# Antibody substitutions against a DUF4186 domain-containing protein

Target, DUF4186 domain-containing protein: MSDYRKYKEIYKKLIKSKFRAKFQLNKQNKEYINDKGIDKIQTHAFEFLNTRIKPDFIKNDGKQTYMKGHPVFIAQHATATCCRECIEKWHDFPKNRELNDKEIEYLVGPIMFWINIQMMD

Starting antibody Fv, with heavy (HC) and light (LC) chains each numbered sequentially: VH: EVQLVQSGAEVKKPGSSVKVSCKASGGDFGVYRVSWVRQAPGQGLEWMGGINFVSGRINYAQKFQGRVTITADESTSTAYMELSSLRSEDTAVYYCARSNLKNGITANVFDSWGQGTLVTVSS VL: NFMLTQPHSVSESPGKTVTISCTRSSGKLRYHLSYWYQQRPGSAPTTVIYRYDERPSGVPDRFSGSIDSSSNSASLTISGLKTEDEADYYCQSYDYDNKAKVFGGGTKLTVL

Co-folded model of the target and the binder:
């Protein structure tokens, strides 16, 4: 099964939500991505998920992903990968246990797909 | 490899409209953007606008805003560009070009071009 | 708005090296990526450089791209010139403010 087809279906579901659809990368975000390169941005996405999302207990769940700044943070809100409550609702991963490495790898997919679609605009 | 096949040459009168088609042969459109680029005789390339097939977003060059309409039919893998209120200055070869999502930012490069459609505007 | 400025024409002998410049009038070229297209007479353009220095599969390694931040310009360099390299060459960059692609005026390369 093509990863692009899977990510496209997820994307189409997300844009039906007014809250998720409002997020966009601005000029500064796109310049940062071009300067760092997409591989580095993917590395950042793994780092943020492993440190801020993966743990089985997160103090103040729902506030651990900033609403602005790094492009990955914006993408996390757009793809419902910003907190454990959102991940359970949209991606079906339970919130009361640690995410495993395959689940982290899965969640990076929609994030990077969304960023790439934004860069094509 | 996907090929972009465009509709044939057209001769139009000033004030009329033209609609050029661009069909992806040998596969679906997948995850990509189609742009329209024109080239007047002896002149350079000029971007007119494009459509992102995933987001559905359409962007037009300011010069053509209000005269150009870009649409697509996913069921036939075909993009369309319609230019209205034609003038003699619109005589050009019109190209469609594809940017495919393929491992990051490199998907923003035109990886396929149609053969071009000559549109001649004369009275 | 910005402009991409290319020399109108360049010429060089077979086997030699030529460089075609493309200068962006405003905004840093490095942040907006650069693309190079080759167009032979009567044909649709093809891509020879993307992201200012990368080559698509099938493009000979004698084609190379570079960026000079001090002059805010990109360069296409073709070494070991062949008569088949005679074509028009266009640079292209992106305008994130207007969500538009911008082409340079084109450079006619003659191989004598």
């Amino acid at each position: 099964m093509s990863d692009y087809r899977k990510y496209k279906e997820i994307y189409k579901k997300l844009i039906k939500s007014k809250f998720r659809a409002k997020f966009q990368l601005n000029k500064q975000n796109k310049e940062y991505i071009n300067d760092k390169g997409i591989d580095k941005i993917q590395t950042h996405a793994f780092e943020f998920l492993n440190t801020r999302i993966k743990p089985d207990f997160i103090k103040n769940d729902g506030k651990q992903t900033y609403m602005k700044g790094h492009p990955v943070f914006i993408a996390q809100h757009a793809t419902a990968t910003c907190c454990r409550e959102c991940i359970e609702k949209w991606h079906d991963f339970p919130k009361n246990r640690e995410l495993n490495d395959k689940e982290i790898e899965y969640l990076v997919g929609p994030i990077m797909f969304w960023i790439n679609i934004q860069m094509m605009d | 490899e996907v090929q972009l096949v465009q509709s044939g040459a057209e001769v139009k009168k000033p004030g009329s409209s033209v609609k050029v088609s661009c069909k992806a042969s040998g596969g679906d459109f997948g995850v990509y953007r189609v742009s329209w680029v024109r080239q007047a005789p002896g002149q350079g390339l000029e971007w007119m606008g494009g459509i992102n097939f995933v987001s559905g977003r359409i962007n037009y060059a300011q010069k053509f805003q209000g005269r150009v309409t870009i649409t697509a039919d996913e069921s036939t893998s075909t993009a369309y560009m319609e230019l209205s209120s034609l003038r003699s200055e619109d005589t050009a070869v019109y190209y469609c070009a594809r940017s495919n999502l393929k491992n990051g930012i490199t998907a923003n490069v035109f990886d396929s071009w149609g053969q071009g459609t000559l549109v001649t505007v004369s009275s | 708005n910005f402009m991409l400025t290319q020399p109108h024409s360049v010429s060089e002998s077979p086997g030699k090296t030529v460089t075609i410049s493309c200068t962006r009038s405003s905004g840093k070229l490095r942040y907006h990526l650069s693309y190079w297209y080759q167009q032979r007479p009567g044909s649709a353009p093809t891509t020879v450089i993307y992201r200012y220095d990368e080559r698509p599969s099938g493009v000979p390694d004698r084609f190379s791209g570079s960026i000079d931040s001090s002059s805010n310009s990109a360069s296409l360099t073709i070494s070991g010139l062949k008569t088949e390299d005679e074509a028009d060459y266009y640079c292209q960059s992106y305008d994130y403010d207007n969500k538009a692609k911008v082409f340079g005026g084109g450079t006619k390369l003659t191989v004598l």

All structures and binding outcomes here are computed predictions, not measurements.

## Variant 1

Q: HC V54 rests against target Y11, F113 and I117, HC I105 meets target I38, and HC A107 has no stable partner. What do HC V54I, I105R and A107G do?

A: The variant scores level with the start, which remains the working design. HC I54 trades target F113 for K8, while HC R105 and G107 only graze the target.

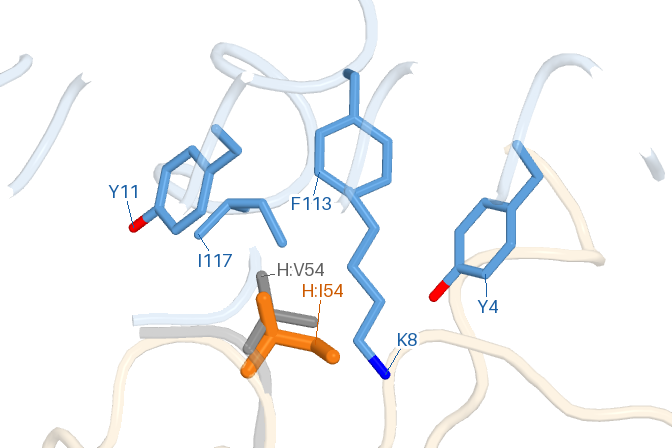
HC V54I, with the old side chain gray, the new one orange, and target K8, Y11, F113 and I117 blue. Only one of the repeated predictions is pictured each time, with dashes for its possible hydrogen bonds; a bond that most other predictions lack is treated as absent in the text.

## Variant 2

Q: Beside HC V54 in CDR-H2, HC S55 brushes target Y11, while HC N108 hydrogen-bonds to the target's M119 backbone. How do HC V54L, S55V and N108L fare?

A: They underperform in silico, and the complex cannot be modelled reliably. Leucine's side chain cannot hydrogen-bond to M119, which may contribute.

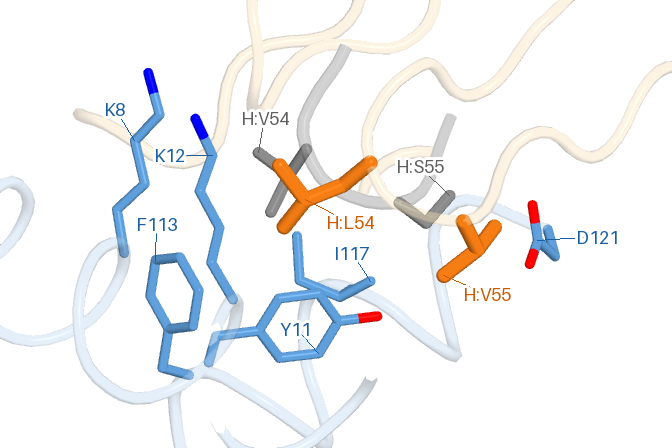
HC V54L and S55V near target Y11, F113, I117 and D121.

## Variant 3

Q: LC Y96 lies against target K27 and K30 and hydrogen-bonds to N34, and HC N103 skims target Y4. What follows from LC Y96S with HC N103A and V54Y?

A: The variant scores far below the working design, with no dependable placement. Tyrosine may crowd valine's hydrophobic site, and serine may be too short to replace the LC ring, but neither effect is isolated.

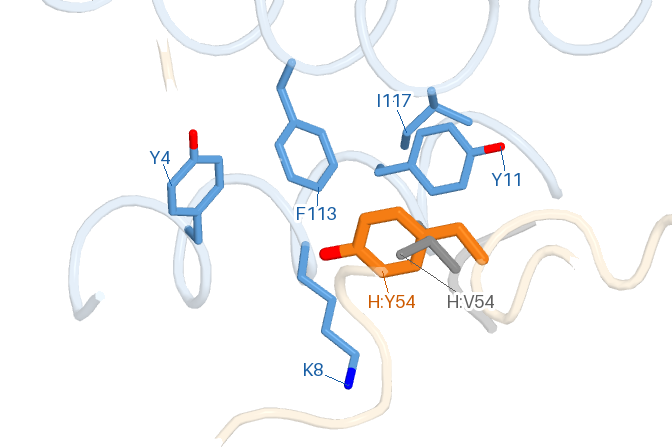
HC V54Y near target Y11, F113 and I117.

## Variant 4

Q: LC R30 grazes target D35, LC Y94 hydrogen-bonds to the target's D121 backbone, and LC D97 salt-bridges target K27. What about LC R30I, Y94V and D97E?

A: The set is computed to be strongly unfavorable. Disturbing several polar contacts together could be responsible, though the structure is too uncertain to tell.

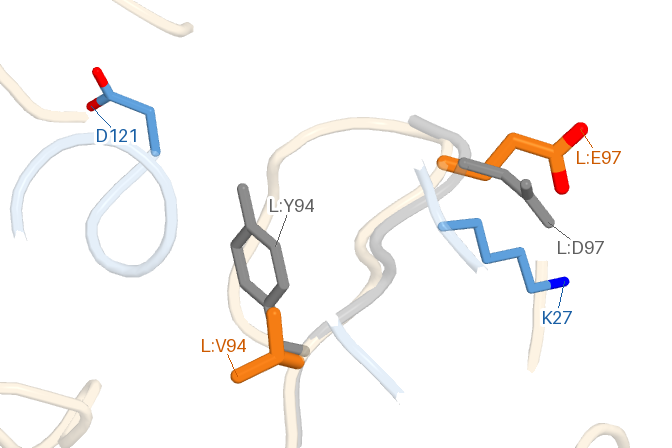
LC D97E and Y94V with target K27 and D121.

## Variant 5

Q: In CDR-L1, LC Y31 leans on target E31 and D35, and its backbone hydrogen-bonds to target N34. What does LC Y31L do?

A: It outperforms the start in silico and becomes the working design. Leucine keeps the same contacts, so the aromatic ring seems unnecessary, but the contacts do not explain the gain.

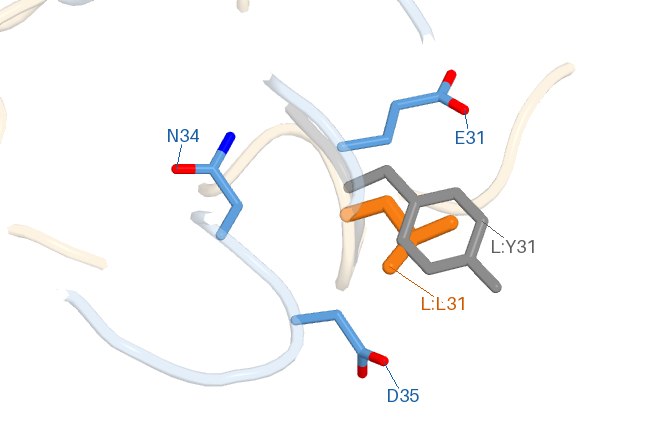
LC Y31L with target E31, N34 and D35.

## Variant 6

Q: LC Y96, in CDR-L3, touches target K27, K30 and E31 and hydrogen-bonds to N34. What happens when LC Y96F removes its hydroxyl?

A: The substitution is computed to be neutral and is not kept. Phenylalanine loses the bond but preserves the packing, suggesting that the ring matters more.

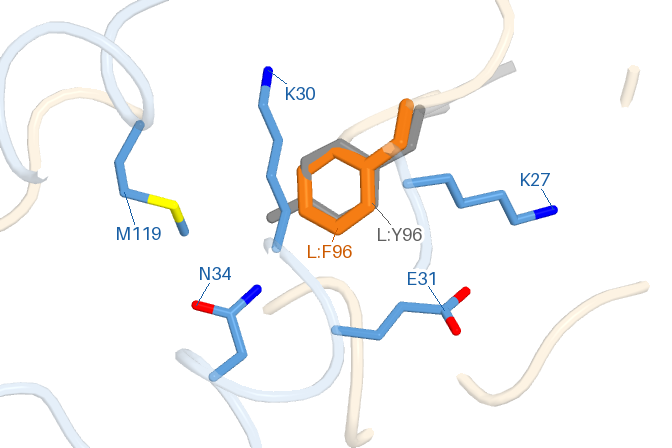
LC Y96F with target K27, K30, E31 and N34.

## Variant 7

Q: HC L101, in CDR-H3, nestles among target Y4, F113, N116 and M120, with a backbone hydrogen bond to Y4. How does HC L101R fare?

A: It scores below the working design. Arginine makes only glancing contact with target Y4 and N116, probably because its charge suits this largely hydrophobic patch poorly.

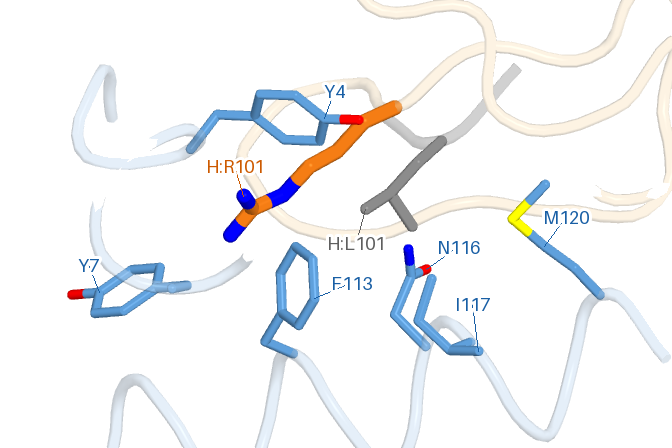
HC L101R with target Y4, F113, N116 and M120.

## Variant 8

Q: HC S55 lightly contacts target Y11 and I117, HC I105 skims target I38 and N116, and LC Y94 bonds to the target's D121 backbone. What comes of HC S55N, HC I105R and LC Y94I?

A: The combination is computed to be favorable and is carried forward. HC N55 sits against target Y11 and hydrogen-bonds to it, HC R105 brushes target D39, and LC I94 has no lasting contact. The amide's longer reach may outweigh the losses, including HC L101's hold on target F113, but credit cannot be assigned to one substitution.

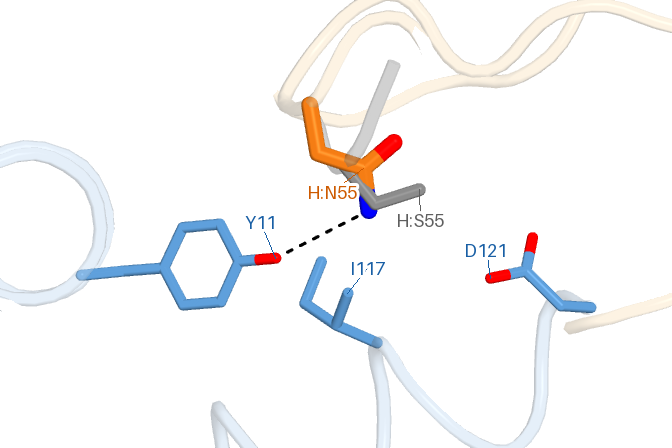
HC S55N with target Y11, I117 and D121.

## Variant 9

Q: In CDR-H1, HC F29 has no stable partner and HC Y32 grazes target M120. In CDR-H2, HC N52 skims target I117, M120 and D121. What do HC F29L, Y32L and N52I do?

A: The variant scores above the working design and replaces it. Neither leucine engages the target, but HC I52 settles against target M120 and D121. D121 also gains a hydrogen bond from HC N59 and a salt bridge from LC K99. Together, the substitutions plausibly seat this end of the target more snugly.

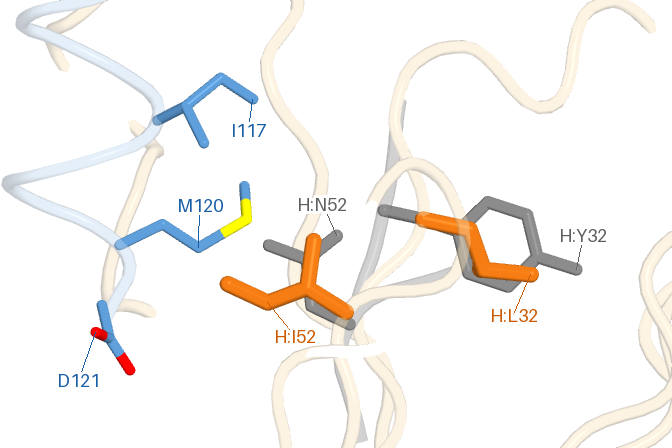
HC N52I and Y32L with target I117, M120 and D121.

## Variant 10

Q: HC R33 hydrogen-bonds to the target's M120 backbone. What is the effect of HC R33K?

A: It performs comparably in silico, so arginine stays. Lysine keeps the bond and adds packing against M120, suggesting that either positive donor serves.

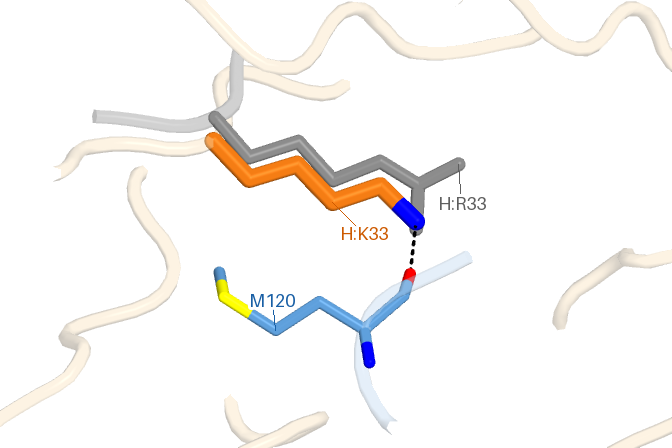
HC R33K with target M120.

## Variant 11

Q: HC V54 now lies against target K8, Y11 and K12, while HC K102 and T106 lack steady partners. How do HC V54I, K102V and T106F fare?

A: They score about the same and are set aside. HC I54 adds target F113, but the other two remain unengaged, so their hydrophobic surface probably goes unused.

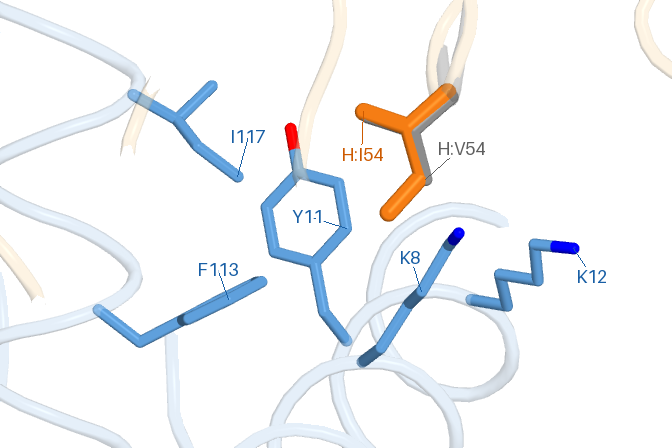
HC V54I with target K8, Y11, K12 and F113.

## Variant 12

Q: HC L101 now touches target F113, N116 and I117, whereas HC K102 and LC K101 make no lasting contact. What about HC L101Q, HC K102V and LC K101R?

A: The computed result is essentially unchanged, and the working design stays. HC Q101 meets target M120 instead, and LC R101 hydrogen-bonds to that residue's backbone. These contacts may offset the lost leucine packing.

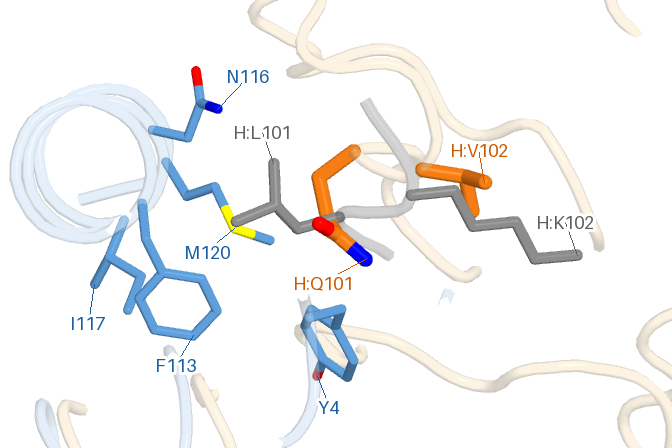
HC L101Q and K102V with target F113, N116, I117 and M120.

## Variant 13

Q: LC Y96 still contacts target K27 and K30 and bonds to N34. What does LC Y96F do in this newer background?

A: It again scores level and is not adopted. The ring lies along target K27, K30 and E31, reinforcing the inference that the hydroxyl is dispensable.

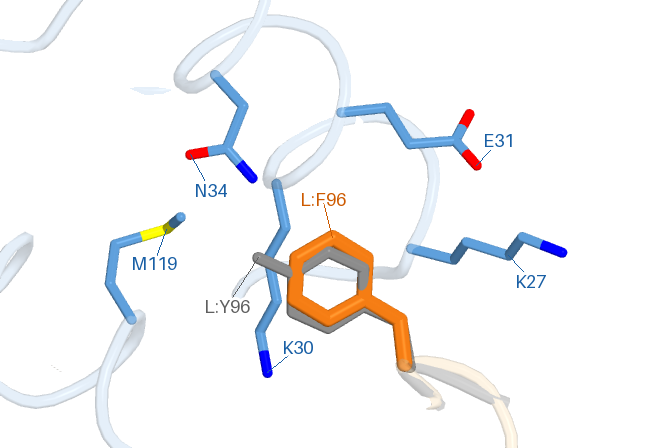
LC Y96F beside target K27, K30, E31 and N34.

## Variant 14

Q: HC G30, in CDR-H1, only brushes target Y4 and K8. How does HC G30D fare?

A: It roughly matches the working design in silico, so glycine stays. Aspartate salt-bridges target K8 and hydrogen-bonds to Y4, but HC V31 loses its Y4 contact. That loss, or the cost of stripping water from a charge, may cancel the gain.

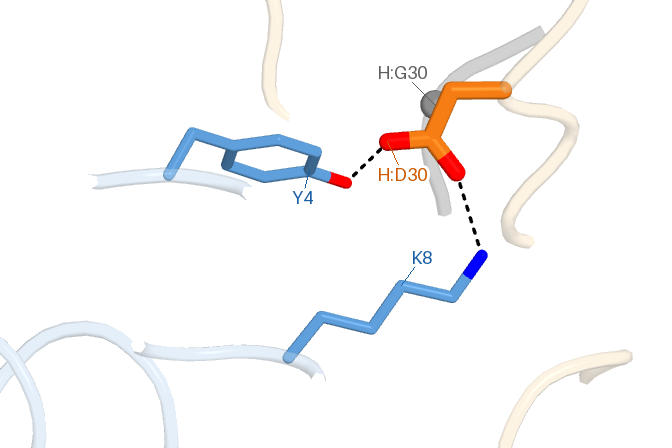
HC G30D with target Y4 and K8.

## Variant 15

Q: HC V31 touches target Y4, F113 and I117, LC L31 meets target E31 and D35, and LC Y96 engages target K27, K30 and N34. What follows from HC V31F, LC L31Y and LC Y96W?

A: The variant underperforms in silico. HC F31 exchanges target I117 for K8, and LC W96 reaches target M119 but loses K27 and N34. The larger rings may fit poorly, although LC L31Y, with unchanged contacts, also undoes a favorable substitution.

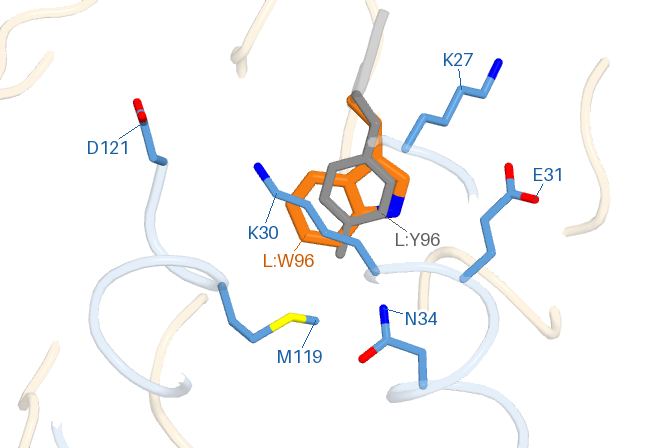
LC Y96W with target K27, K30, N34 and M119.

## The final design

Variant 9 is the best overall, scoring far above the start with a confidently predicted interface. It carries HC F29L, Y32L, N52I, S55N and I105R, plus LC Y31L and Y94I.

Final sequence: VH: EVQLVQSGAEVKKPGSSVKVSCKASGGDLGVLRVSWVRQAPGQGLEWMGGIIFVNGRINYAQKFQGRVTITADESTSTAYMELSSLRSEDTAVYYCARSNLKNGRTANVFDSWGQGTLVTVSS VL: NFMLTQPHSVSESPGKTVTISCTRSSGKLRLHLSYWYQQRPGSAPTTVIYRYDERPSGVPDRFSGSIDSSSNSASLTISGLKTEDEADYYCQSIDYDNKAKVFGGGTKLTVL

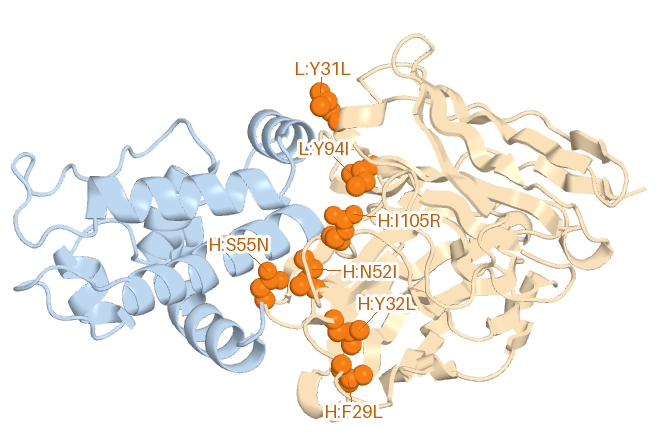
The final complex, with the target pale blue, the binder pale orange and side chains that differ from the start as orange spheres.

## What this target wants

The predictions favor aliphatic side chains at HC 31 and 101, facing target F113 and I117, and valine or isoleucine at HC 54 beside target Y11. The favored combinations also place a hydrogen-bonding asparagine at HC 55 and isoleucine at HC 52. Around target M119 to D121, HC R33, N59 and N108 supply hydrogen bonds, while HC R57 and LC K99 supply positive charge.

Along the target helix from K27 to D35, the predictions favor leucine over tyrosine at LC 31 and accept tyrosine or phenylalanine at LC 96. LC D97 and R30 complement the charges of target K27 and D35.

They disfavor arginine at HC 101. Leucine or tyrosine at HC 54, phenylalanine at HC 31, and serine or tryptophan at LC 96 are suspect, though seen only in combinations. Extra contacts alone do not ensure stronger predicted binding.